Nanobody design against cytochrome c6

An isoleucine in a loop of cytochrome c6, a small electron carrier, offers a binder both a greasy side chain and a backbone open to hydrogen bonding. The nanobody studied here is modelled against that loop and its surroundings. Nothing has been measured: every structure and effect comes from computer prediction.

Target sequence: MRSILIFCSLLVTLLFTNPTENTFAGDLTAGEQIFNANCSACHAGGNNAIMPEKTLKKDILSDNNMNNITAITNQVKNGKNAMPAFGGRLADEDIENVATYVLDQSEKGWE

Starting nanobody: DVQLVESGGGLVQPGGSLRLSCAASESISGIKLIAWYRQGPGEQRELVAVIFSNGLTGYADSVKGRFTISRDNAKNMVYLLMSNLRPEDTAVYYCNRRGRGPWGQGTQVTVSS

Residues are numbered sequentially along each chain, not by an antibody scheme. That isoleucine is target Ile50. At the start, binder Leu33, Leu47 and Val50 gather around it, and binder Tyr37 hydrogen-bonds to its backbone. The site also takes in helical Ala41 and Cys42 and a second target loop that includes Asn81 through Arg89. Each candidate changes the running best, which is initially the starting nanobody.

Candidate 1. Imagine a binder that differs from the running best only by K32F/R100S. How would its affinity compare? Result: Predicted affinity is far lower. Binder Lys32 in CDR1 rests on target Ala41, and Arg100 in CDR3 on target Pro52. The changes remove long, positively charged side chains from both loops, and the model cannot place the candidate reliably. Neither change can be blamed separately.

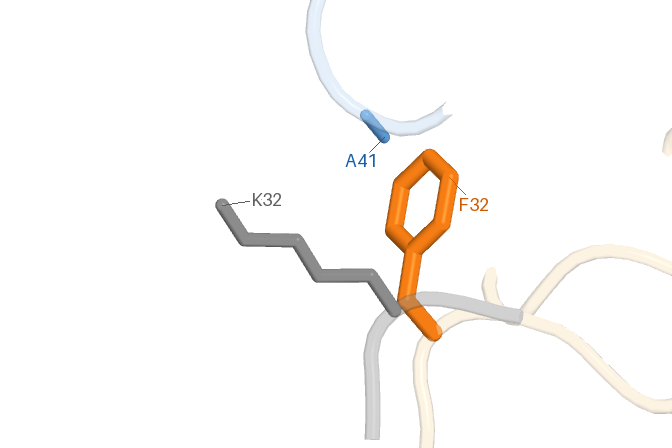
K32F beside target Ala41, with the old side chain gray, the new one orange and target residues blue. In every panel, a dashed line is a polar contact in that particular model; the discussion ignores those that don't recur across predictions.

Candidate 2. Does the L56I variant show enhanced affinity over the running best? Result: No, predicted affinity is diminished. Binder Leu56 in CDR2 nestles against target Pro84, Phe86 and Arg89. Isoleucine is just as greasy but branches closer to the backbone, and no dependable pose emerges. The patch may be sensitive to shape.

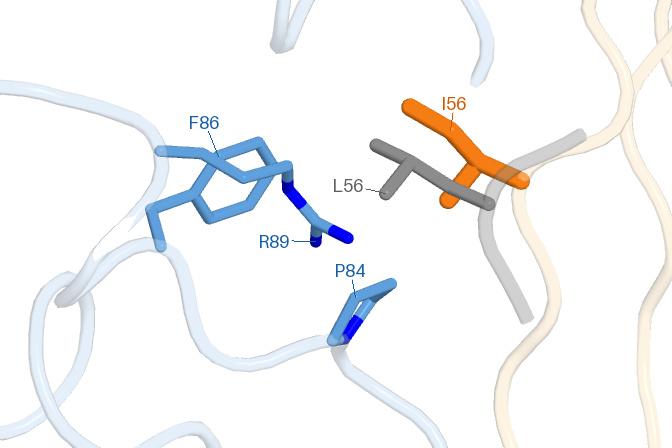
L56I with target Pro84, Phe86 and Arg89.

Candidate 3. Does L33Y compromise binding? Result: Yes, predicted binding is badly compromised. Binder Leu33 in CDR1 lies against target Cys42 and Ile50. With tyrosine the binding position becomes uncertain, perhaps because a rigid ring with a hydroxyl is too bulky for this nonpolar spot.

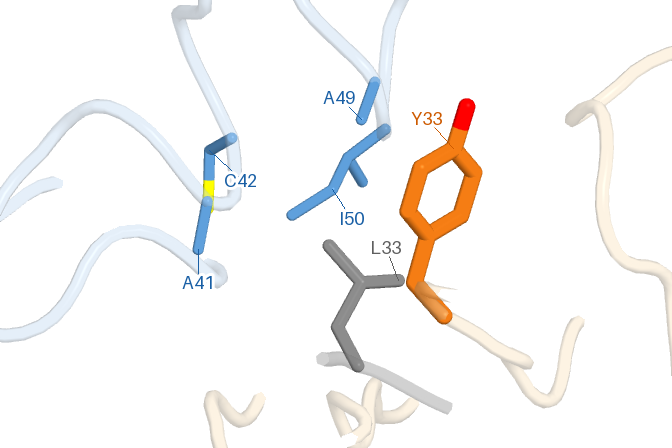
L33Y with target Ala41, Cys42, Ala49 and Ile50.

Candidate 4. If L56R/R100Y is introduced, does binding go down? Result: Yes, it drops steeply in the prediction. Binder Leu56 gives way to a positive charge near target Arg89, while Arg100, which touches target Pro52, becomes aromatic. Repulsion is plausible, but the changes come together and there is no trustworthy pose to inspect.

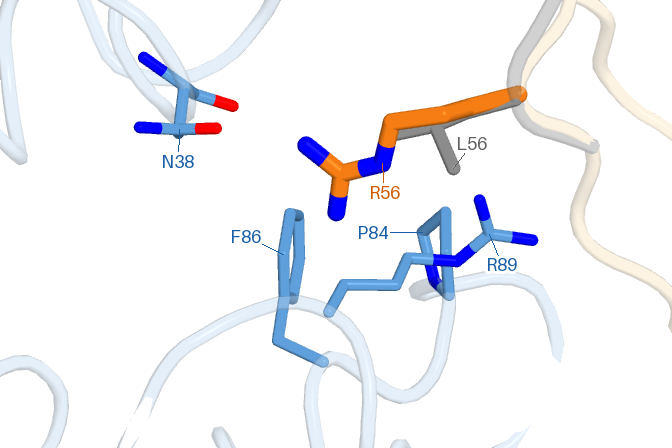
L56R laid onto the earlier design's pose, with target Asn38, Pro84, Phe86 and Arg89.

Candidate 5. Does F52D give better affinity than the running best has? Result: No, much poorer affinity is predicted. Binder Phe52 in CDR2 covers target Ala41 and Pro84, and the aspartate candidate finds no convincing placement. A short, charged side chain probably pays to shed water beside these nonpolar residues and gains little back.

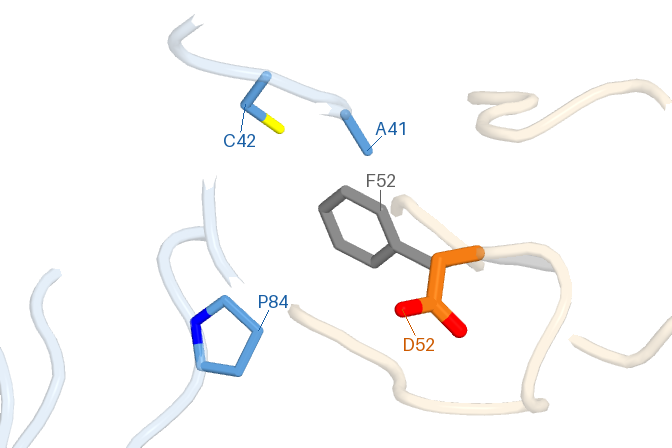
F52D with target Ala41, Cys42 and Pro84.

Candidate 6. In which direction does Y59K push binding? Result: Downward, the model predicts. Binder Tyr59 in CDR2 makes a backbone-to-backbone hydrogen bond with target Ala82. Lysine has the same backbone groups, yet leaves the pose in doubt, so the contacts do not explain the decline.

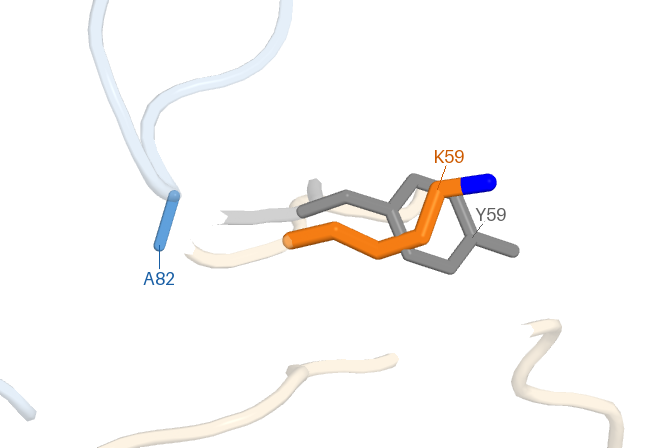
Y59K beside target Ala82.

Candidate 7. Suppose the only difference is L33R. How would affinity compare? Result: It is predicted to be much lower. The binder leucine that meets target Cys42 and Ile50 becomes long and charged, and no reliable complex is found. As with tyrosine, a larger, more polar side chain seems ill suited here.

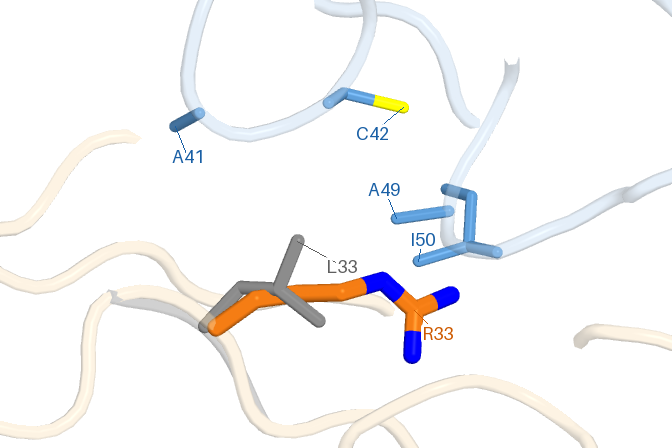
L33R laid onto the earlier design's pose, with target Ala41, Cys42, Ala49 and Ile50.

Candidate 8. Does the G99A variant show enhanced affinity? Result: Yes, predicted affinity is enhanced. Binder Gly99 in CDR3 hydrogen-bonds, backbone to backbone, with target Ala49. Alanine keeps that bond and adds contact with target Ile50 and Pro52, so its methyl group appears to fill a small nonpolar gap. G99A is carried forward in the new running best.

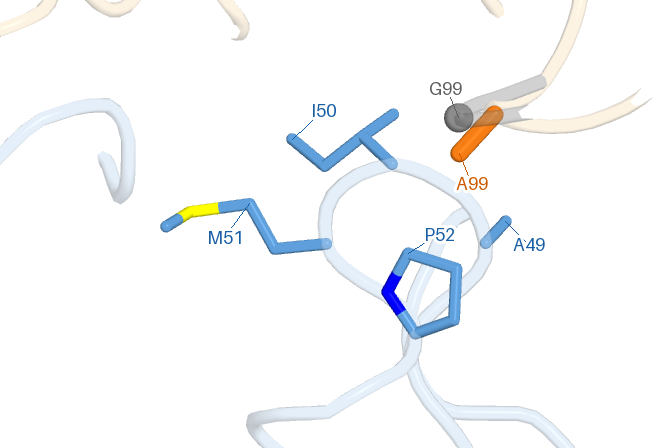
G99A with target Ala49, Ile50, Met51 and Pro52.

Candidate 9. Does Y59W compromise binding? Result: Yes, predicted binding is weaker. Binder position 59 loses its backbone bond to target Ala82, and the tryptophan only grazes Asn81 and Ala82. Binder Lys64 also loses its hydrogen bond to the backbone of target Asn81. The large ring may unsettle this edge of the interface.

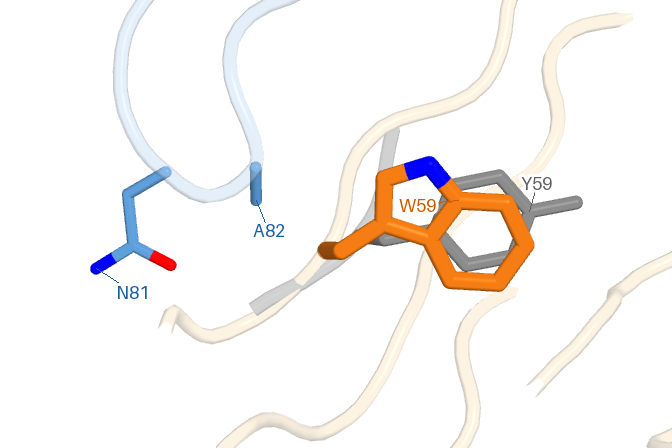
Y59W with target Asn81 and Ala82.

Candidate 10. With L56W, does binding go down? Result: Yes, it is predicted to drop. At binder position 56, tryptophan still reaches target Phe86 and Arg89 but gives up Pro84. Binder Leu33 picks up target Ala41 and binder Phe52 picks up target Cys42, evidently without making up the difference. The broad ring seems to fit less well than leucine.

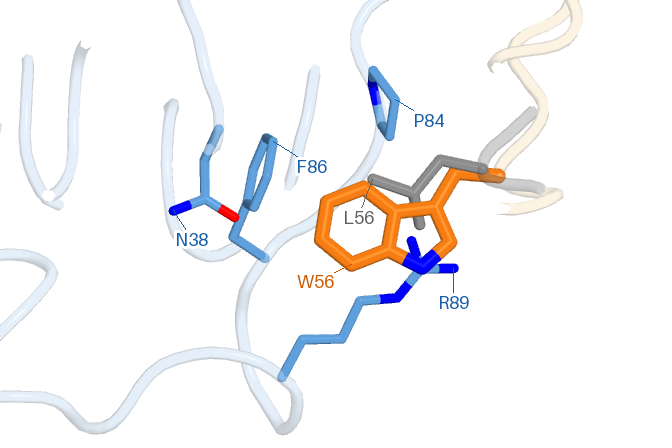
L56W with target Asn38, Pro84, Phe86 and Arg89.

Candidate 11. Does V50I/R98L give better affinity than the running best has? Result: No, predicted affinity is far poorer. Binder Val50 in CDR2 touches target Ile50, while Arg98 in CDR3 only brushes target Ala49. The pair adds bulk at the center and removes a charge nearby. The resulting pose is unreliable, and either change could be responsible.

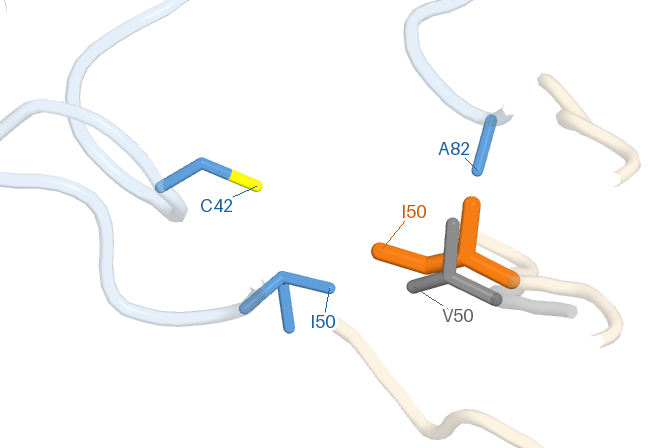
The binder's V50I with target Cys42, Ile50 and Ala82.

Candidate 12. In which direction does Y59S push binding? Result: Upward, according to the prediction. Like tryptophan, serine at binder position 59 loses the backbone bond to target Ala82 and scarcely meets Asn81 or Ala82, but this time the bond from binder Lys64 survives. A small side chain may sit more easily here, although no new contact accounts for the gain. Y59S joins G99A in the running best.

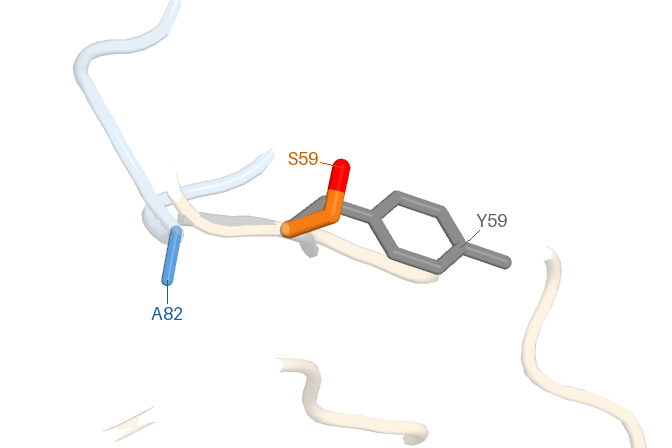
Y59S beside target Ala82.

Candidate 13. Imagine the running best with L33M/A99P. How would its affinity compare? Result: Far lower affinity is expected. Binder Leu33 and Ala99 both touch target Ile50, and with both replaced the model settles on no credible pose. Proline lacks a backbone NH and restricts the loop, which could disrupt the bond to target Ala49, but its effect cannot be separated from methionine's.

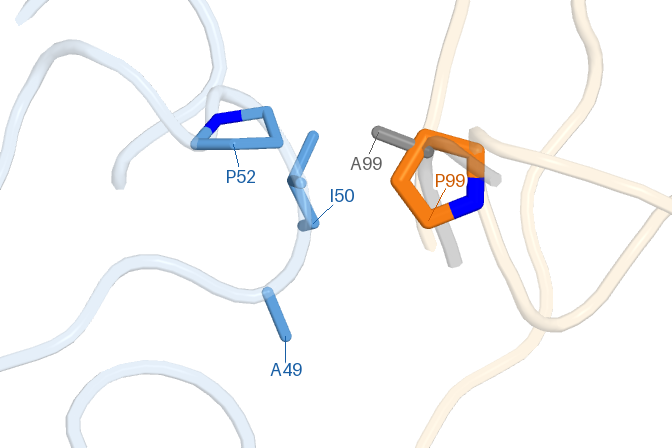
A99P with target Ala49, Ile50 and Pro52.

Candidate 14. Does the L33I variant show enhanced affinity? Result: No, modelled affinity is diminished. Isoleucine at binder position 33 keeps target Cys42 but trades Ile50 for Ala41, while binder Val50 gains target Ala82. Nonpolar character alone seems insufficient: leucine's shape lets it reach the target's central isoleucine.

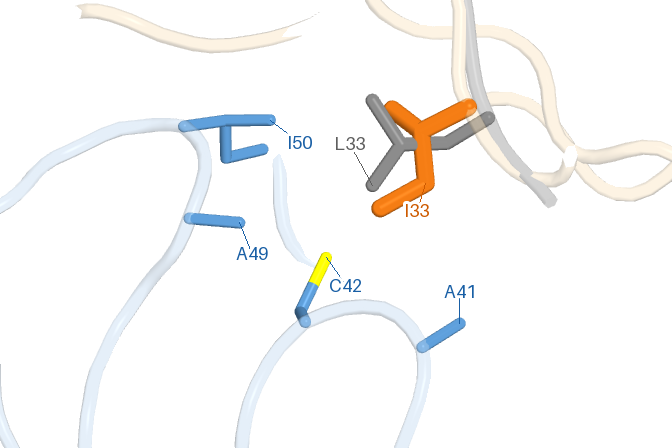
L33I with target Ala41, Cys42, Ala49 and Ile50.

Candidate 15. Does A99V compromise binding? Result: Yes, and severely, in the prediction. Valine at binder position 99 retains the backbone bond to target Ala49 and the contact with Pro52, but loses Ile50. The gap that accepts a methyl group is probably too tight for a branched side chain.

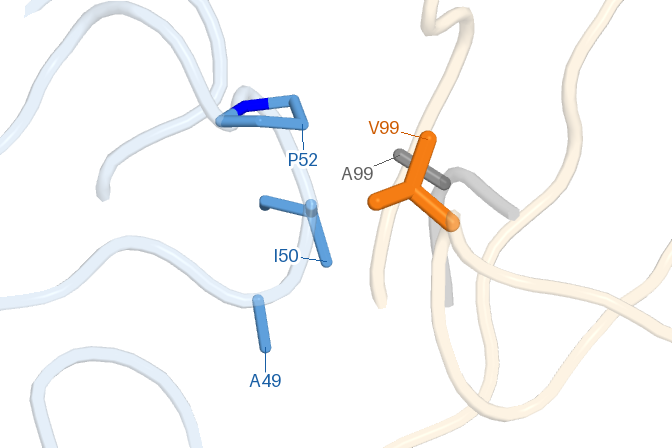
A99V with target Ala49, Ile50 and Pro52.

Candidate 16. If G58I/A99I is introduced, does binding go down? Result: Yes, predicted binding falls sharply. Binder Gly58 in CDR2 lies just within reach of target Ala82, and Ala99 tucks against target Ile50 and Pro52. Both become bulky, and the placement turns uncertain. Crowding at position 99 would match the valine result, though G58I may contribute too.

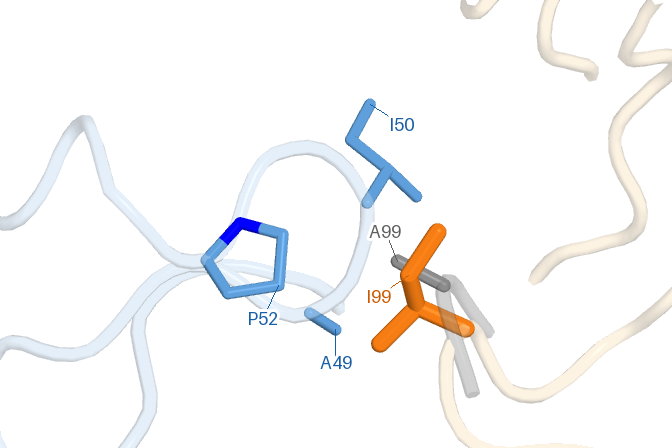
A99I laid onto the earlier design's pose, with target Ala49, Ile50 and Pro52.

Candidate 17. Does V50M give better affinity than the running best has? Result: No, computed affinity is poorer. Methionine at binder position 50 keeps valine's contact with target Ile50 and extends to Ala82, but binder Leu33 loses target Cys42. Among its present neighbors, the longer side chain may disturb the surrounding packing.

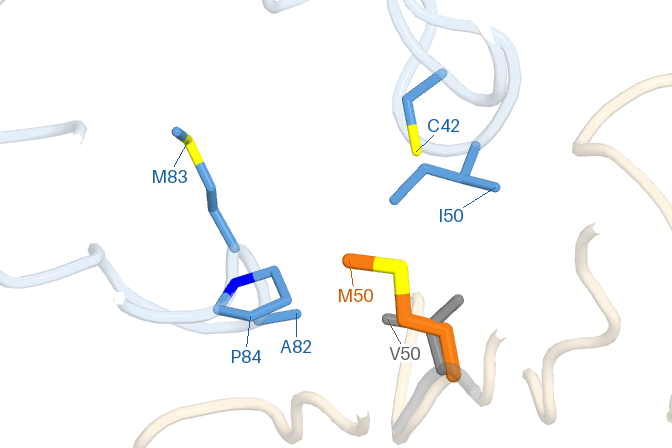
The binder's V50M with target Cys42, Ile50, Ala82, Met83 and Pro84.

Candidate 18. In which direction does V50M/F52M push binding? Result: The prediction moves upward. Binder Met50 touches target Ile50, as valine does, and also Pro84. Binder Phe52, by now against target Ala41, Cys42 and Pro84, becomes a methionine that only skims Asn38, Pro84 and Phe86. Binder Asn54 in CDR2 gains packing and a backbone hydrogen bond with target Arg89. Since V50M alone is unfavorable, removing the ring may give Met50 room and let the loop resettle. F52M is not tested alone, and both changes are carried forward.

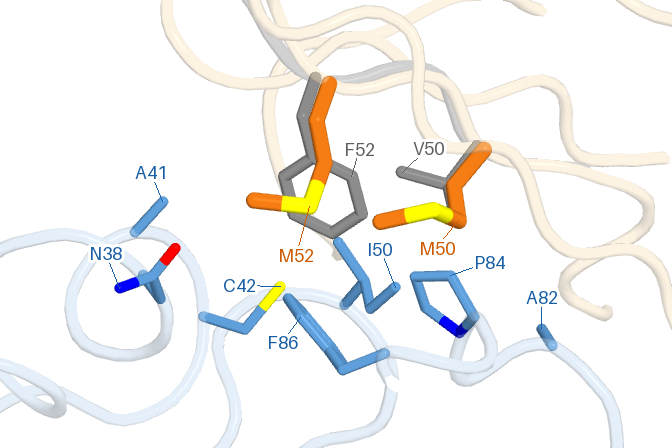
V50M/F52M with target Asn38, Ala41, Cys42, Ile50, Ala82, Pro84 and Phe86.

Candidate 19. Suppose the running best is altered only by L56F. How would affinity compare? Result: Predicted affinity is lower. Phenylalanine at binder position 56 meets target Pro84, Phe86 and Arg89 just as leucine does, but binder Asn54 loses both its hydrogen bond and its packing with Arg89. The ring's cost appears to fall on its neighbor.

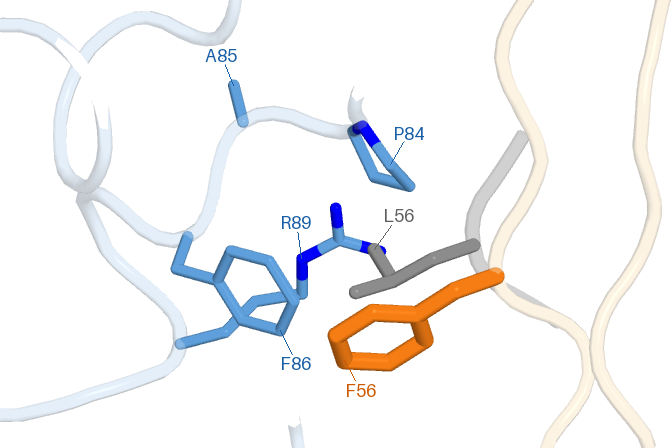
L56F with target Pro84, Ala85, Phe86 and Arg89.

The best design overall is candidate 18, which carries V50M/F52M/Y59S/G99A. Its predicted binding is far better than the starting nanobody's, though its modelled interface is only moderately certain.

Final nanobody: DVQLVESGGGLVQPGGSLRLSCAASESISGIKLIAWYRQGPGEQRELVAMIMSNGLTGSADSVKGRFTISRDNAKNMVYLLMSNLRPEDTAVYYCNRRARGPWGQGTQVTVSS

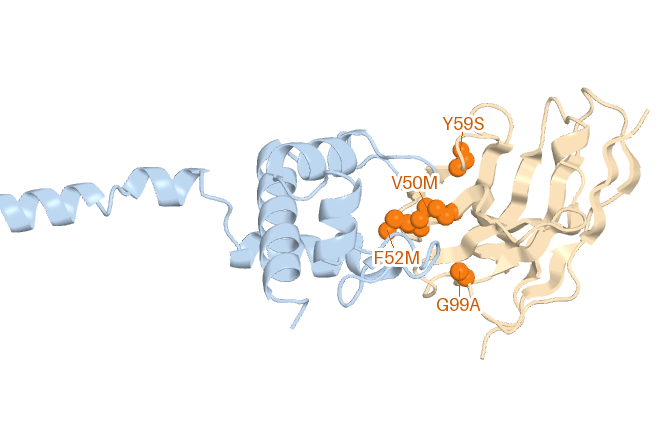
The whole final complex, with the target pale blue, the binder pale orange and side chains that differ from the start as orange spheres.

The predictions favor a close-fitting nonpolar surround for target Ile50, supplied by binder Leu33, Leu47, Met50 and Ala99. Position 33 does best with leucine, and position 99 with alanine, which adds packing while keeping the backbone bond to target Ala49. Methionine at binder position 50 is favored only alongside methionine at 52. Against target Pro84, Phe86 and Arg89, the preference is for leucine at binder position 56, with Asn54 free to reach Arg89.

Around this core, the best model keeps hydrogen bonds from binder Tyr37 to target Ile50 and from binder Asp61 and Lys64 to target Asn81, although these binder positions are never varied. Position 59 does best with a small serine. The predictions argue against arginine or tyrosine at 33, aspartate at 52, aromatic rings at 56, lysine or tryptophan at 59, and branching next to the backbone at 33, 56 or 99.